Designing a minibinder against a Bacillota exonuclease

A phenylalanine on a loop of the target offers its aromatic ring to a binder, beside helices bearing valine, alanine and leucine side chains. The target is an exonuclease from Bacillota, and the binder is a helical protein of 63 residues. All structures and binding outcomes here are computed predictions, and none comes from an experiment.

Target sequence: MVEHRFLAIDFEIANRNMASACSVGIVVFEDGVLVEQFYHLIKPHPTLRRFDEDFIDIHHITPDDVADACEFDALWPSLKPYFEDTYCVAHNAAFDAKVLVSLMNLYDLEDRAFYFVDTVKLSRKVFRFLPNHKLNTVAQALQLNLDHHHALSDSIAAASIVNQLMVLASEFEVKSLCETLGVGIERYVTWE

Starting binder: QSEKIEKIILKVIFKILKNRLKKLGDEHFSEESLISEAISILKKIGDEELAKKFLEFVKEMIR

Computed backbone of the complex, before any changes:
Amino acid sequence: MVEHRFLAIDFEIANRNMASACSVGIVVFEDGVLVEQFYHLIKPHPTLRRFDEDFIDIHHITPDDVADACEFDALWPSLKPYFEDTYCVAHNAAFDAKVLVSLMNLYDLEDRAFYFVDTVKLSRKVFRFLPNHKLNTVAQALQLNLDHHHALSDSIAAASIVNQLMVLASEFEVKSLCETLGVGIERYVTWE
Amino acid sequence: QSEKIEKIILKVIFKILKNRLKKLGDEHFSEESLISEAISILKKIGDEELAKKFLEFVKEMIR
Repeated sequence: MVEHRFLAIDFEIANRNMASACSVGIVVFEDGVLVEQFYHLIKPHPTLRRFDEDFIDIHHITPDDVADACEFDALWPSLKPYFEDTYCVAHNAAFDAKVLVSLMNLYDLEDRAFYFVDTVKLSRKVFRFLPNHKLNTVAQALQLNLDHHHALSDSIAAASIVNQLMVLASEFEVKSLCETLGVGIERYVTWE
Repeated sequence: QSEKIEKIILKVIFKILKNRLKKLGDEHFSEESLISEAISILKKIGDEELAKKFLEFVKEMIR
């Protein structure tokens, strides 16, 4: 793992299939500084292009918005370098990890592992007084700007939660923060 | 380990307390304002031992 570096990721999906991603946001923090960010619309796999109205109502991405976007297999070579030797951070990390693994498996991209830290679990340890641990609730408490249900904005918020907790705990790596707070790092593997 | 986690929790609560008072303006950074907001947060926590430790922490930070 690269020290003092972590990646935050957020997906939006078109329907209930975990591989139906229609956008992705990624940010990279190094030494407490946001050093990279990107956002991409994703055209879902041909078998997964139904957009449920409930999901459109949440994230506002329509079939027309992704009509000229590339599919995830074309996007993956540009994303892959960000995932080398790094911990991944997400709010409700099981969701984004399963989306990622489902995409990797759908397109048969590569056999690998991803290591995820769930900011909901971190929040339950240290923000005990909050009425809930939804991303917007935690972001408001920390005075973070949030355009909620936008993949890049949500990724920035999740990364900012981790970064601020590292500062408050005097920890400089995601692994040591998790050890100090007693929060597990979850391993997700392709083809499981 | 438990004591280290408690100190981190106290720092988090204090950061959020400062953020709320900063939104209200400079005149809300008084000792009384900090203690009043601290009492509100402590009631939501419902952990009497942590509440006592938080009041001590707040008093130390404003000295």

The binder's first helix runs along the site, from the target's Glu171 and Thr180, past that phenylalanine, Phe129, to Gln143. Every substitution is in the binder, and every residue numbered above 100 belongs to the target. Each candidate is made from and compared with the reference, the best design so far.

1. What happens with K15L, R20H and K44R together? In the binder's first helix, Lys15 lies against the target's Leu142 and Leu168, while Arg20 makes no lasting contact. Lys44, in the second helix, grazes Phe129. Result: Predicted affinity is about the same, and the reference stays. Leu15 only brushes Leu142, Gln164 and Leu168, His20 brushes Gln143, and Arg44 remains marginal. Val12 gains contact with Phe129 as Ile8 loses Leu181, so small gains and losses may cancel.

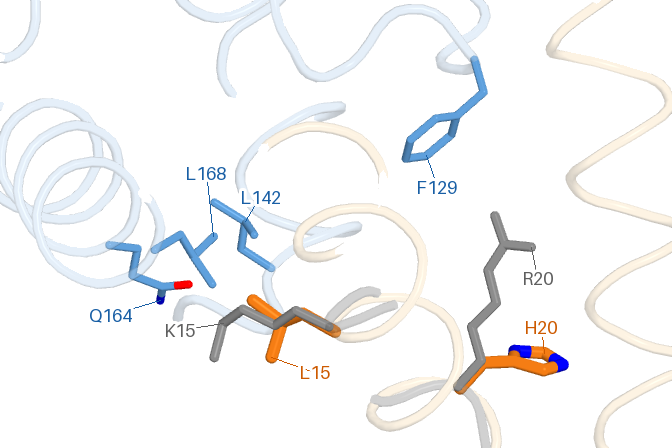
K15L and R20H near the target's Phe129, Leu142, Gln164 and Leu168, with old side chains gray, new ones orange and target residues blue. Dashes in these pictures mark polar contacts in a single prediction; only those that persist from model to model count as bonds in the text.

2. Ile13, in the first helix, rests against the target's Phe129. What does I13L do? Result: Predicted affinity increases, and this candidate becomes the reference. Leu13 keeps the contact and Val12 now reaches the ring too, although Ile41 loses it and Asn19 loses a hydrogen bond to the Ala141 backbone. Leucine branches farther from the backbone than isoleucine and suits helices better, which may improve the fit around the ring.

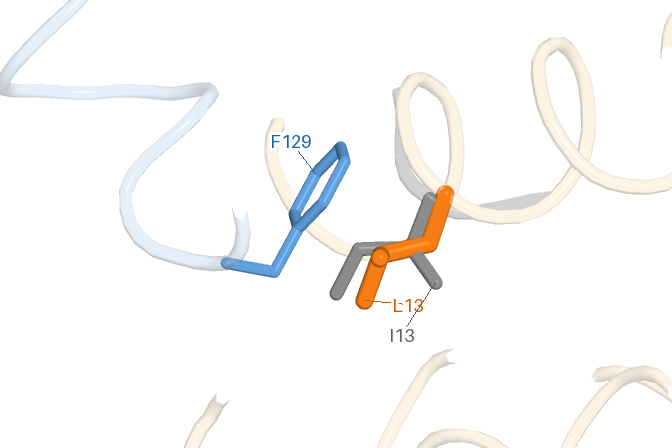
I13L beside the target's Phe129.

3. Ile16, in the first helix, contacts the target's Phe129 and Ala141, while Asp47, in a binder loop, has no regular partner. How do I16N and D47Y fare? Result: Predicted affinity decreases sharply, and the binder cannot be placed reliably. A polar amide between nonpolar groups is a plausible cause, since it sheds water without an obvious hydrogen-bonding partner, but D47Y may contribute.

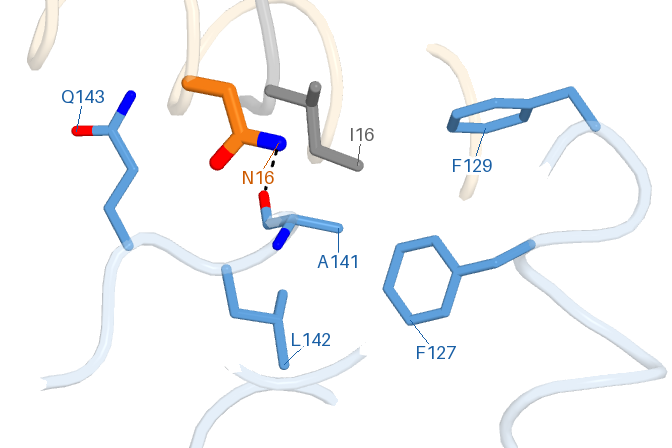
I16N among the target's Phe127, Phe129, Ala141, Leu142 and Gln143.

4. Near the start of the first helix, Lys4 forms a salt bridge with the target's Glu171 and leans on Thr180. What follows from K4H? Result: Predicted affinity decreases. His4 still meets Thr180, but the salt bridge is gone. Histidine is shorter and mostly uncharged at neutral pH, which probably makes it a poor partner for the glutamate.

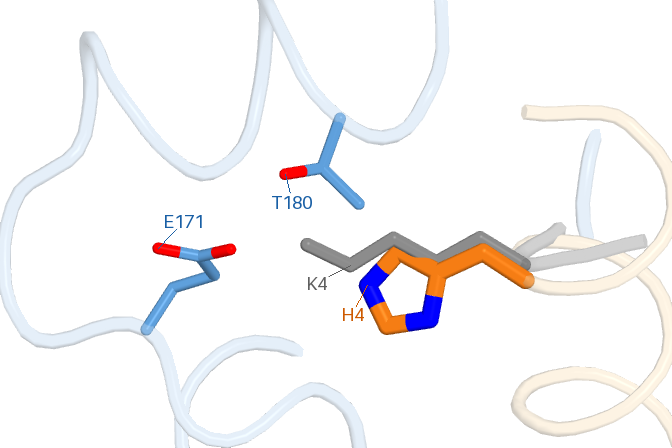
K4H with the target's Glu171 and Thr180.

5. What about K4R, replacing the same lysine that pairs with Glu171 and touches Thr180? Result: Predicted affinity is essentially unchanged, so Lys4 stays. Arg4 preserves both interactions and adds a hydrogen bond to Thr180, without evident benefit. A long, positive side chain seems to be what counts, and either residue supplies it.

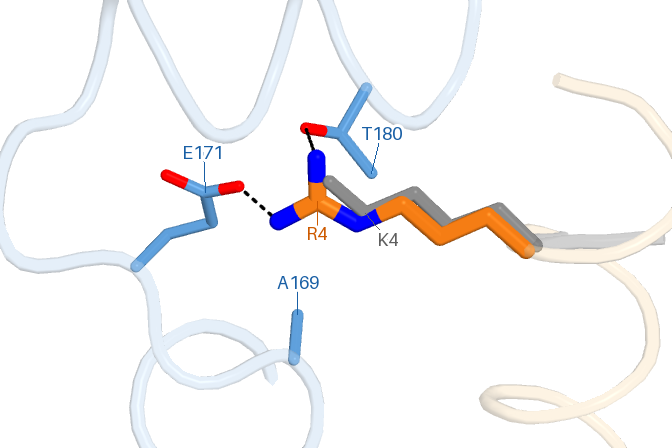
K4R with the target's Ala169, Glu171 and Thr180.

6. Lys11 in the first helix touches the target's Leu168, Ile45 in the second touches Phe129, and Asp47 has no settled contact. What is the effect of K11Y, I45W and D47N? Result: There is a large decrease in predicted affinity, with no dependable model of the complex. Two bulky aromatic side chains may crowd the interface or disturb the binder's fold, though none of the three substitutions can be singled out.

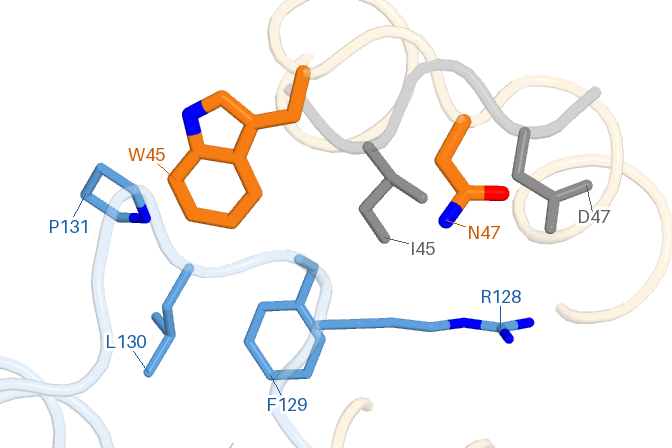
I45W and D47N, overlaid on the reference's pose, near the target's Arg128, Phe129, Leu130 and Pro131.

7. Ile8, in the first helix, sits against the target's Val126 and Ala169, while Asp47 lacks a stable partner. How does the binder respond to I8A and D47L? Result: Predicted affinity decreases steeply, and the binder's position becomes uncertain. Trimming isoleucine to a methyl group probably leaves a gap in the hydrophobic contact. The loop also loses a charge, so the cause is not isolated.

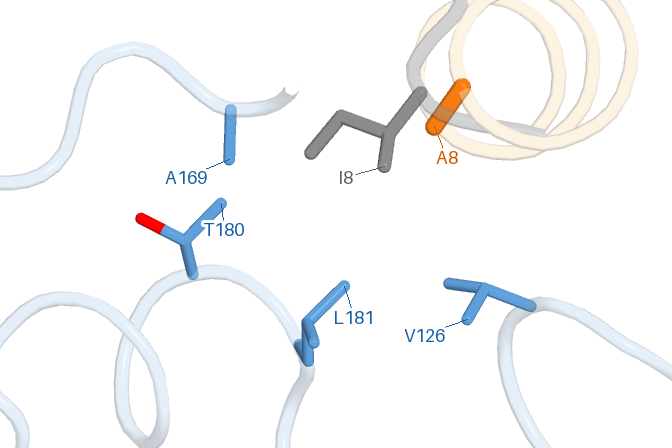
I8A, overlaid on the reference's pose, with the target's Val126, Ala169, Thr180 and Leu181.

8. Along the first helix, Val12 contacts the target's Phe127 and Phe129, and Lys15 contacts Leu142, Gln164 and Leu168. Asn19 lies against Gln143, hydrogen-bonding to it through its own backbone. What do V12T, K15R and N19W do together? Result: A large decrease in predicted affinity follows, and no trustworthy binding arrangement emerges. A hydroxyl beside the aromatic rings could be costly, as could the extra bulk at positions 15 and 19.

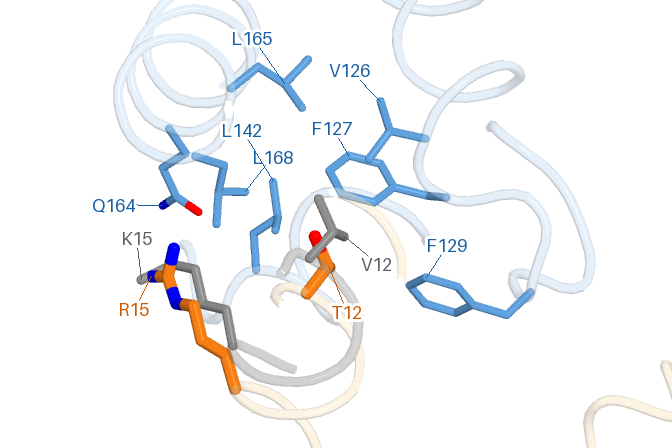
V12T and K15R with the target's Val126, Phe127, Phe129, Leu142, Gln164, Leu165 and Leu168.

9. Ile5, early in the first helix, meets the target's Leu181, and Lys15 meets Leu142, Gln164 and Leu168. Leu50, in the third helix, has no lasting target contact. What comes of I5T, K15R and L50V? Result: Predicted affinity decreases greatly, leaving the complex poorly defined. Threonine offers Leu181 less nonpolar surface, and valine may weaken the third helix. K15R is also suspect because candidate 8 shares it, but it is not tested alone.

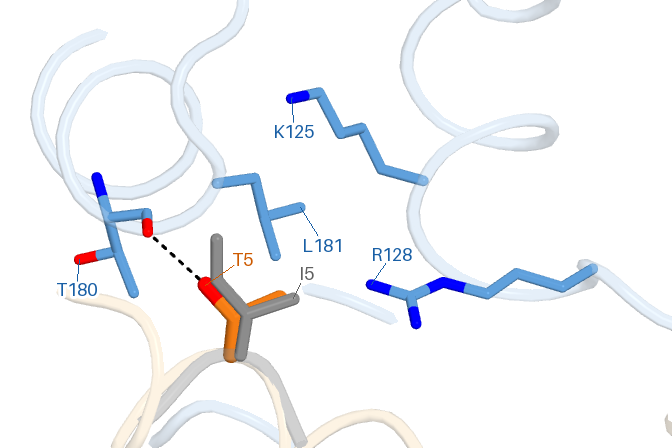
I5T near the target's Lys125, Arg128, Thr180 and Leu181.

10. At the binder's tip, Gln1 hydrogen-bonds to the backbone of the target's Glu179 and Thr180. Arg20 skims Gln143, and Asp47 has no consistent contact. How do Q1K, R20M and D47Q compare? Result: Predicted affinity decreases. Lys1 makes no lasting contact, Met20 only skims Gln143, and Gln47 stays unengaged. The lost hydrogen bonding is the visible difference, although the altered charges could matter as well.

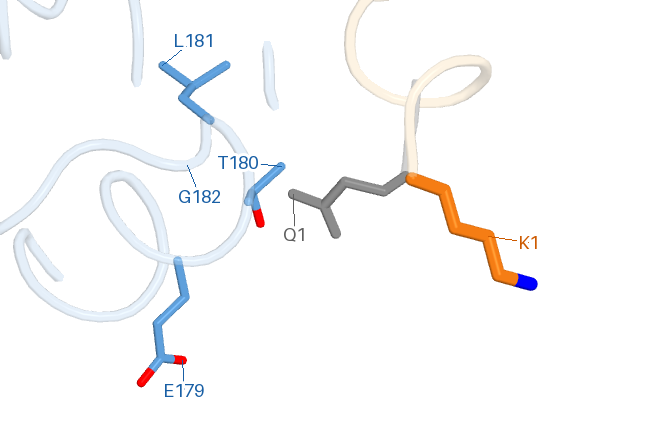
Q1K near the target's Glu179, Thr180, Leu181 and Gly182.

11. Ile45, in the second helix, contacts the target's Phe129, whereas Asp47 and Leu50 have no regular target partners. What happens with I45F, D47T and L50Q? Result: This combination decreases predicted affinity. Phe45 loses the contact with Phe129, Thr47 finds none, and Gln50 just reaches Arg128. As with tryptophan in candidate 6, an aromatic ring may fit position 45 poorly, but both candidates also replace Asp47.

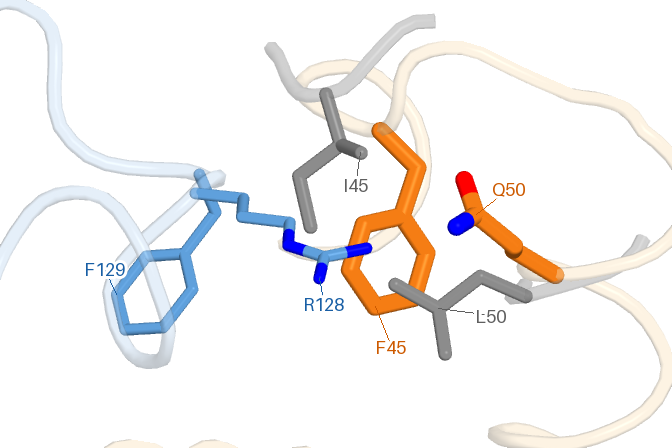
I45F and L50Q near the target's Arg128 and Phe129.

12. What does V12T do alone, where the binder's valine rests against the target's Phe127 and Phe129? Result: Predicted affinity decreases, though less than for candidate 8. Thr12 keeps both contacts and also touches Val126 and Leu168. Threonine is nearly the shape of valine, so the likely cost is burying its hydroxyl among nonpolar groups. Touching more residues need not mean a better fit.

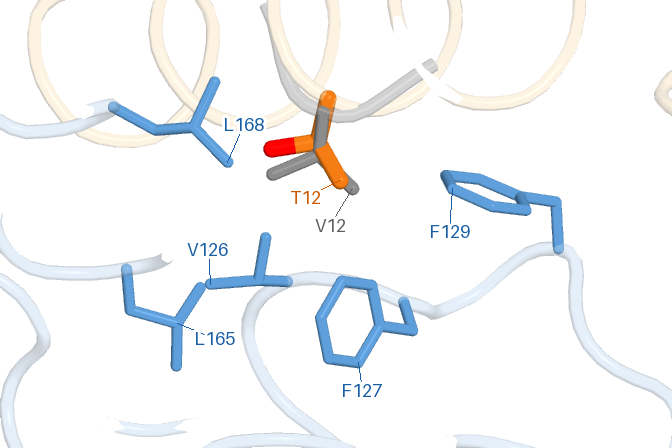
V12T among the target's Val126, Phe127, Phe129, Leu165 and Leu168.

13. Lys4 pairs with the target's Glu171 and touches Thr180, Val12 meets Phe127 and Phe129, and Ile16 meets Phe129 and Ala141. What is the outcome of K4R, V12A and I16V? Result: Predicted affinity increases, and all three pass into the new reference. Arg4 keeps the lysine's interactions and adds a hydrogen bond to the Ala169 backbone. Ala12 retains both rings, and Val16 adds Phe127 to its contacts. Leu168 now meets Ile8 instead of Lys11. Since K4R alone is neutral, the smaller nonpolar pair may help by letting the helix settle closer, but the credit belongs to the combination.

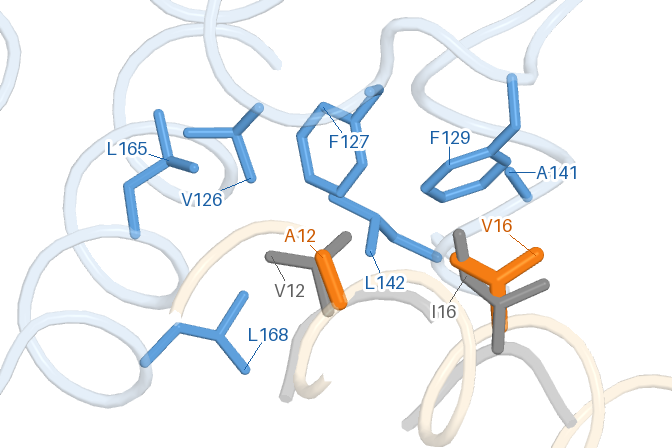
V12A and I16V with the target's Val126, Phe127, Phe129, Ala141, Leu142, Leu165 and Leu168.

14. Val16 contacts the target's Phe127, Phe129 and Ala141, while Asn19 lies against Gln143 and bonds to it through its own backbone. What do V16Y and N19T bring? Result: Predicted affinity holds about level, and the reference is kept. Tyr16 trades Phe127 for Leu130, and Thr19 hydrogen-bonds to Gln143. Elsewhere, Lys15 gains a hydrogen bond to Gln164, and Arg4 lies more closely against Glu171. Position 16 evidently has room for a ring in this setting, so small size is not a strict requirement.

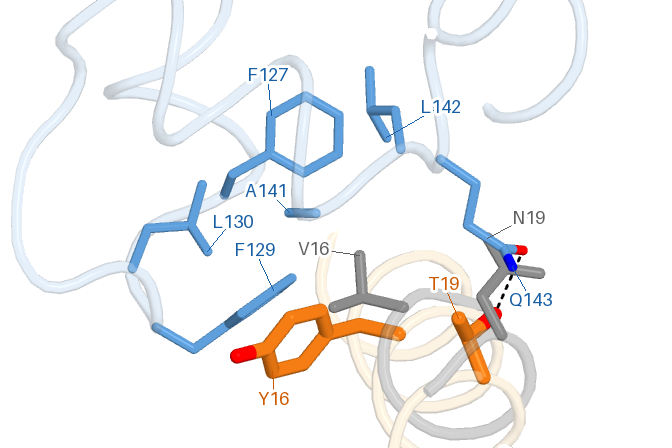
V16Y and N19T with the target's Phe127, Phe129, Leu130, Ala141, Leu142 and Gln143.

15. Ile9, in the first helix, lies against the target's Val126, near Lys125 and Arg128. How does I9D fare? Result: Predicted affinity decreases sharply, and the model finds no convincing placement. Despite the positive residues nearby, a short carboxylate is probably a poor substitute for nonpolar contact with Val126. Aspartate also tends to destabilize the middle of a helix.

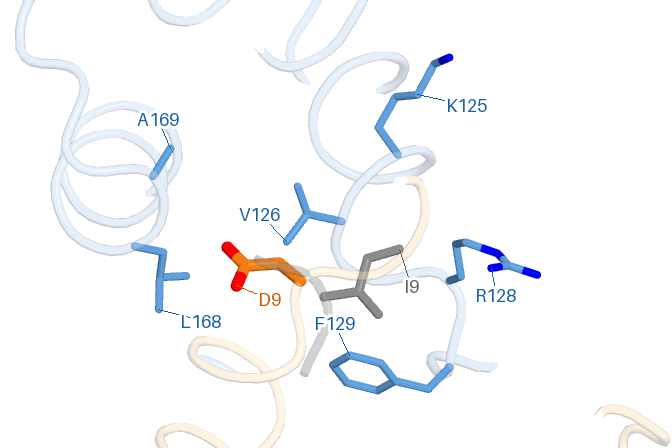
I9D, overlaid on the reference's pose, with the target's Lys125, Val126, Arg128, Phe129, Leu168 and Ala169.

16. Arg4 pairs with the target's Glu171, bonds to the Ala169 backbone and touches Thr180, while Ile9 contacts Val126. What follows from R4H and I9W? Result: There is a decrease in predicted affinity. His4 only grazes those former partners, and Ile5 loses Leu181. Trp9 meets Val126 and Arg128 and hydrogen-bonds to the Lys125 backbone. The missing salt bridge is a likely cause, as in candidate 4, while the tryptophan's own effect remains unknown.

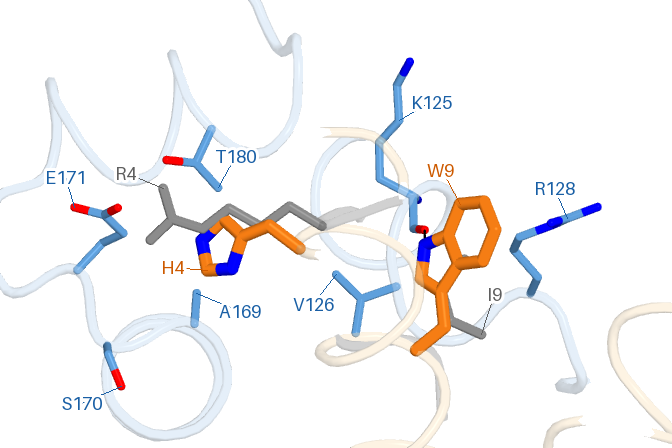
I9W and R4H with the target's Lys125, Val126, Arg128, Ala169, Ser170, Glu171 and Thr180.

17. In the current reference, neither Gln1 at the binder's tip nor Lys7 in the first helix holds a target contact. What do Q1S and K7R do? Result: Predicted affinity increases, and both are carried forward. Neither Ser1 nor Arg7 engages the target consistently, so their contacts do not explain the gain. An effect on the helix itself is possible.

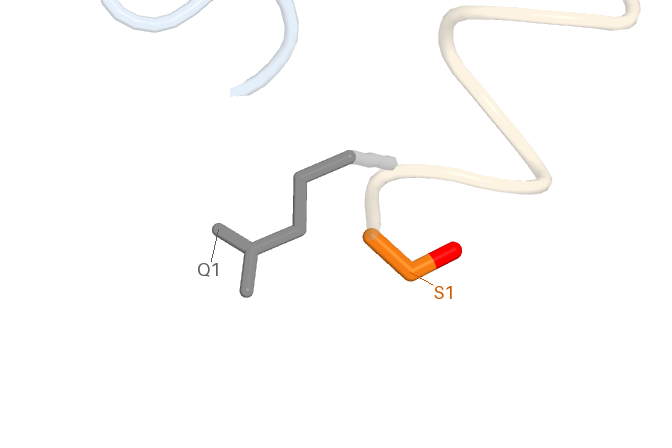
Q1S, with the earlier binder overlaid on the candidate's pose and no target residue close enough to draw.

Candidate 17 is the best design overall, carrying Q1S, K4R, K7R, V12A, I13L and I16V. Its predicted affinity is far higher than the starting binder's, and its interface is modelled with confidence.

Final binder: SSERIERIILKALFKVLKNRLKKLGDEHFSEESLISEAISILKKIGDEELAKKFLEFVKEMIR

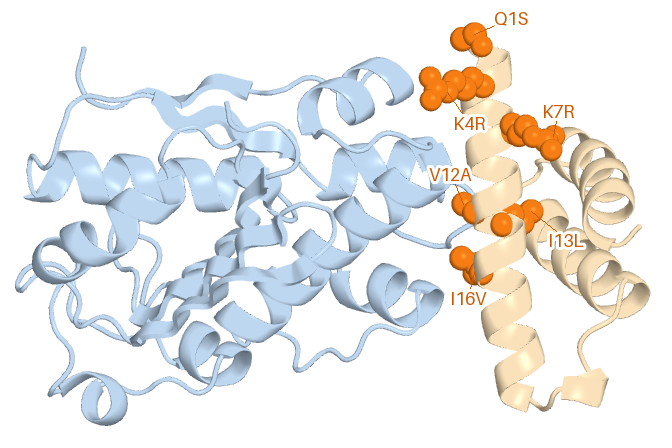
The final complex, with the target pale blue, the binder pale orange and side chains that differ from the start shown as orange spheres.

The predictions favor a helix that presents a nonpolar face to this target. Binder Ala12, Leu13 and Val16 gather around the target's Phe129, supported by Ile41 from the second helix, with Ala12 also meeting Phe127 and Val16 meeting Ala141. Leucine is preferred to isoleucine at 13, while alanine at 12 and valine at 16 are supported as part of a combination. Farther along, the favored design keeps substantial hydrophobic side chains: Ile5 against Leu181, Ile8 against Val126, Leu168 and Ala169, and Ile9 against Val126 and Arg128.

Polar interactions flank this face. Position 4 calls for lysine or arginine to pair with Glu171. At the other end, Lys15 rests on Leu142, and Asn19 hydrogen-bonds with Gln143 and the Ala141 backbone, though both can be replaced in some combinations. Asp47 forms a salt bridge with Arg128 in the final model and seems worth keeping, although it is never changed alone.

The clearest things to avoid are histidine at 4, aspartate at 9 and threonine at 12. With less certainty, because they appear only alongside other substitutions, the predictions also disfavor threonine at 5, alanine at 8, arginine at 15, asparagine at 16 and aromatic side chains at 45.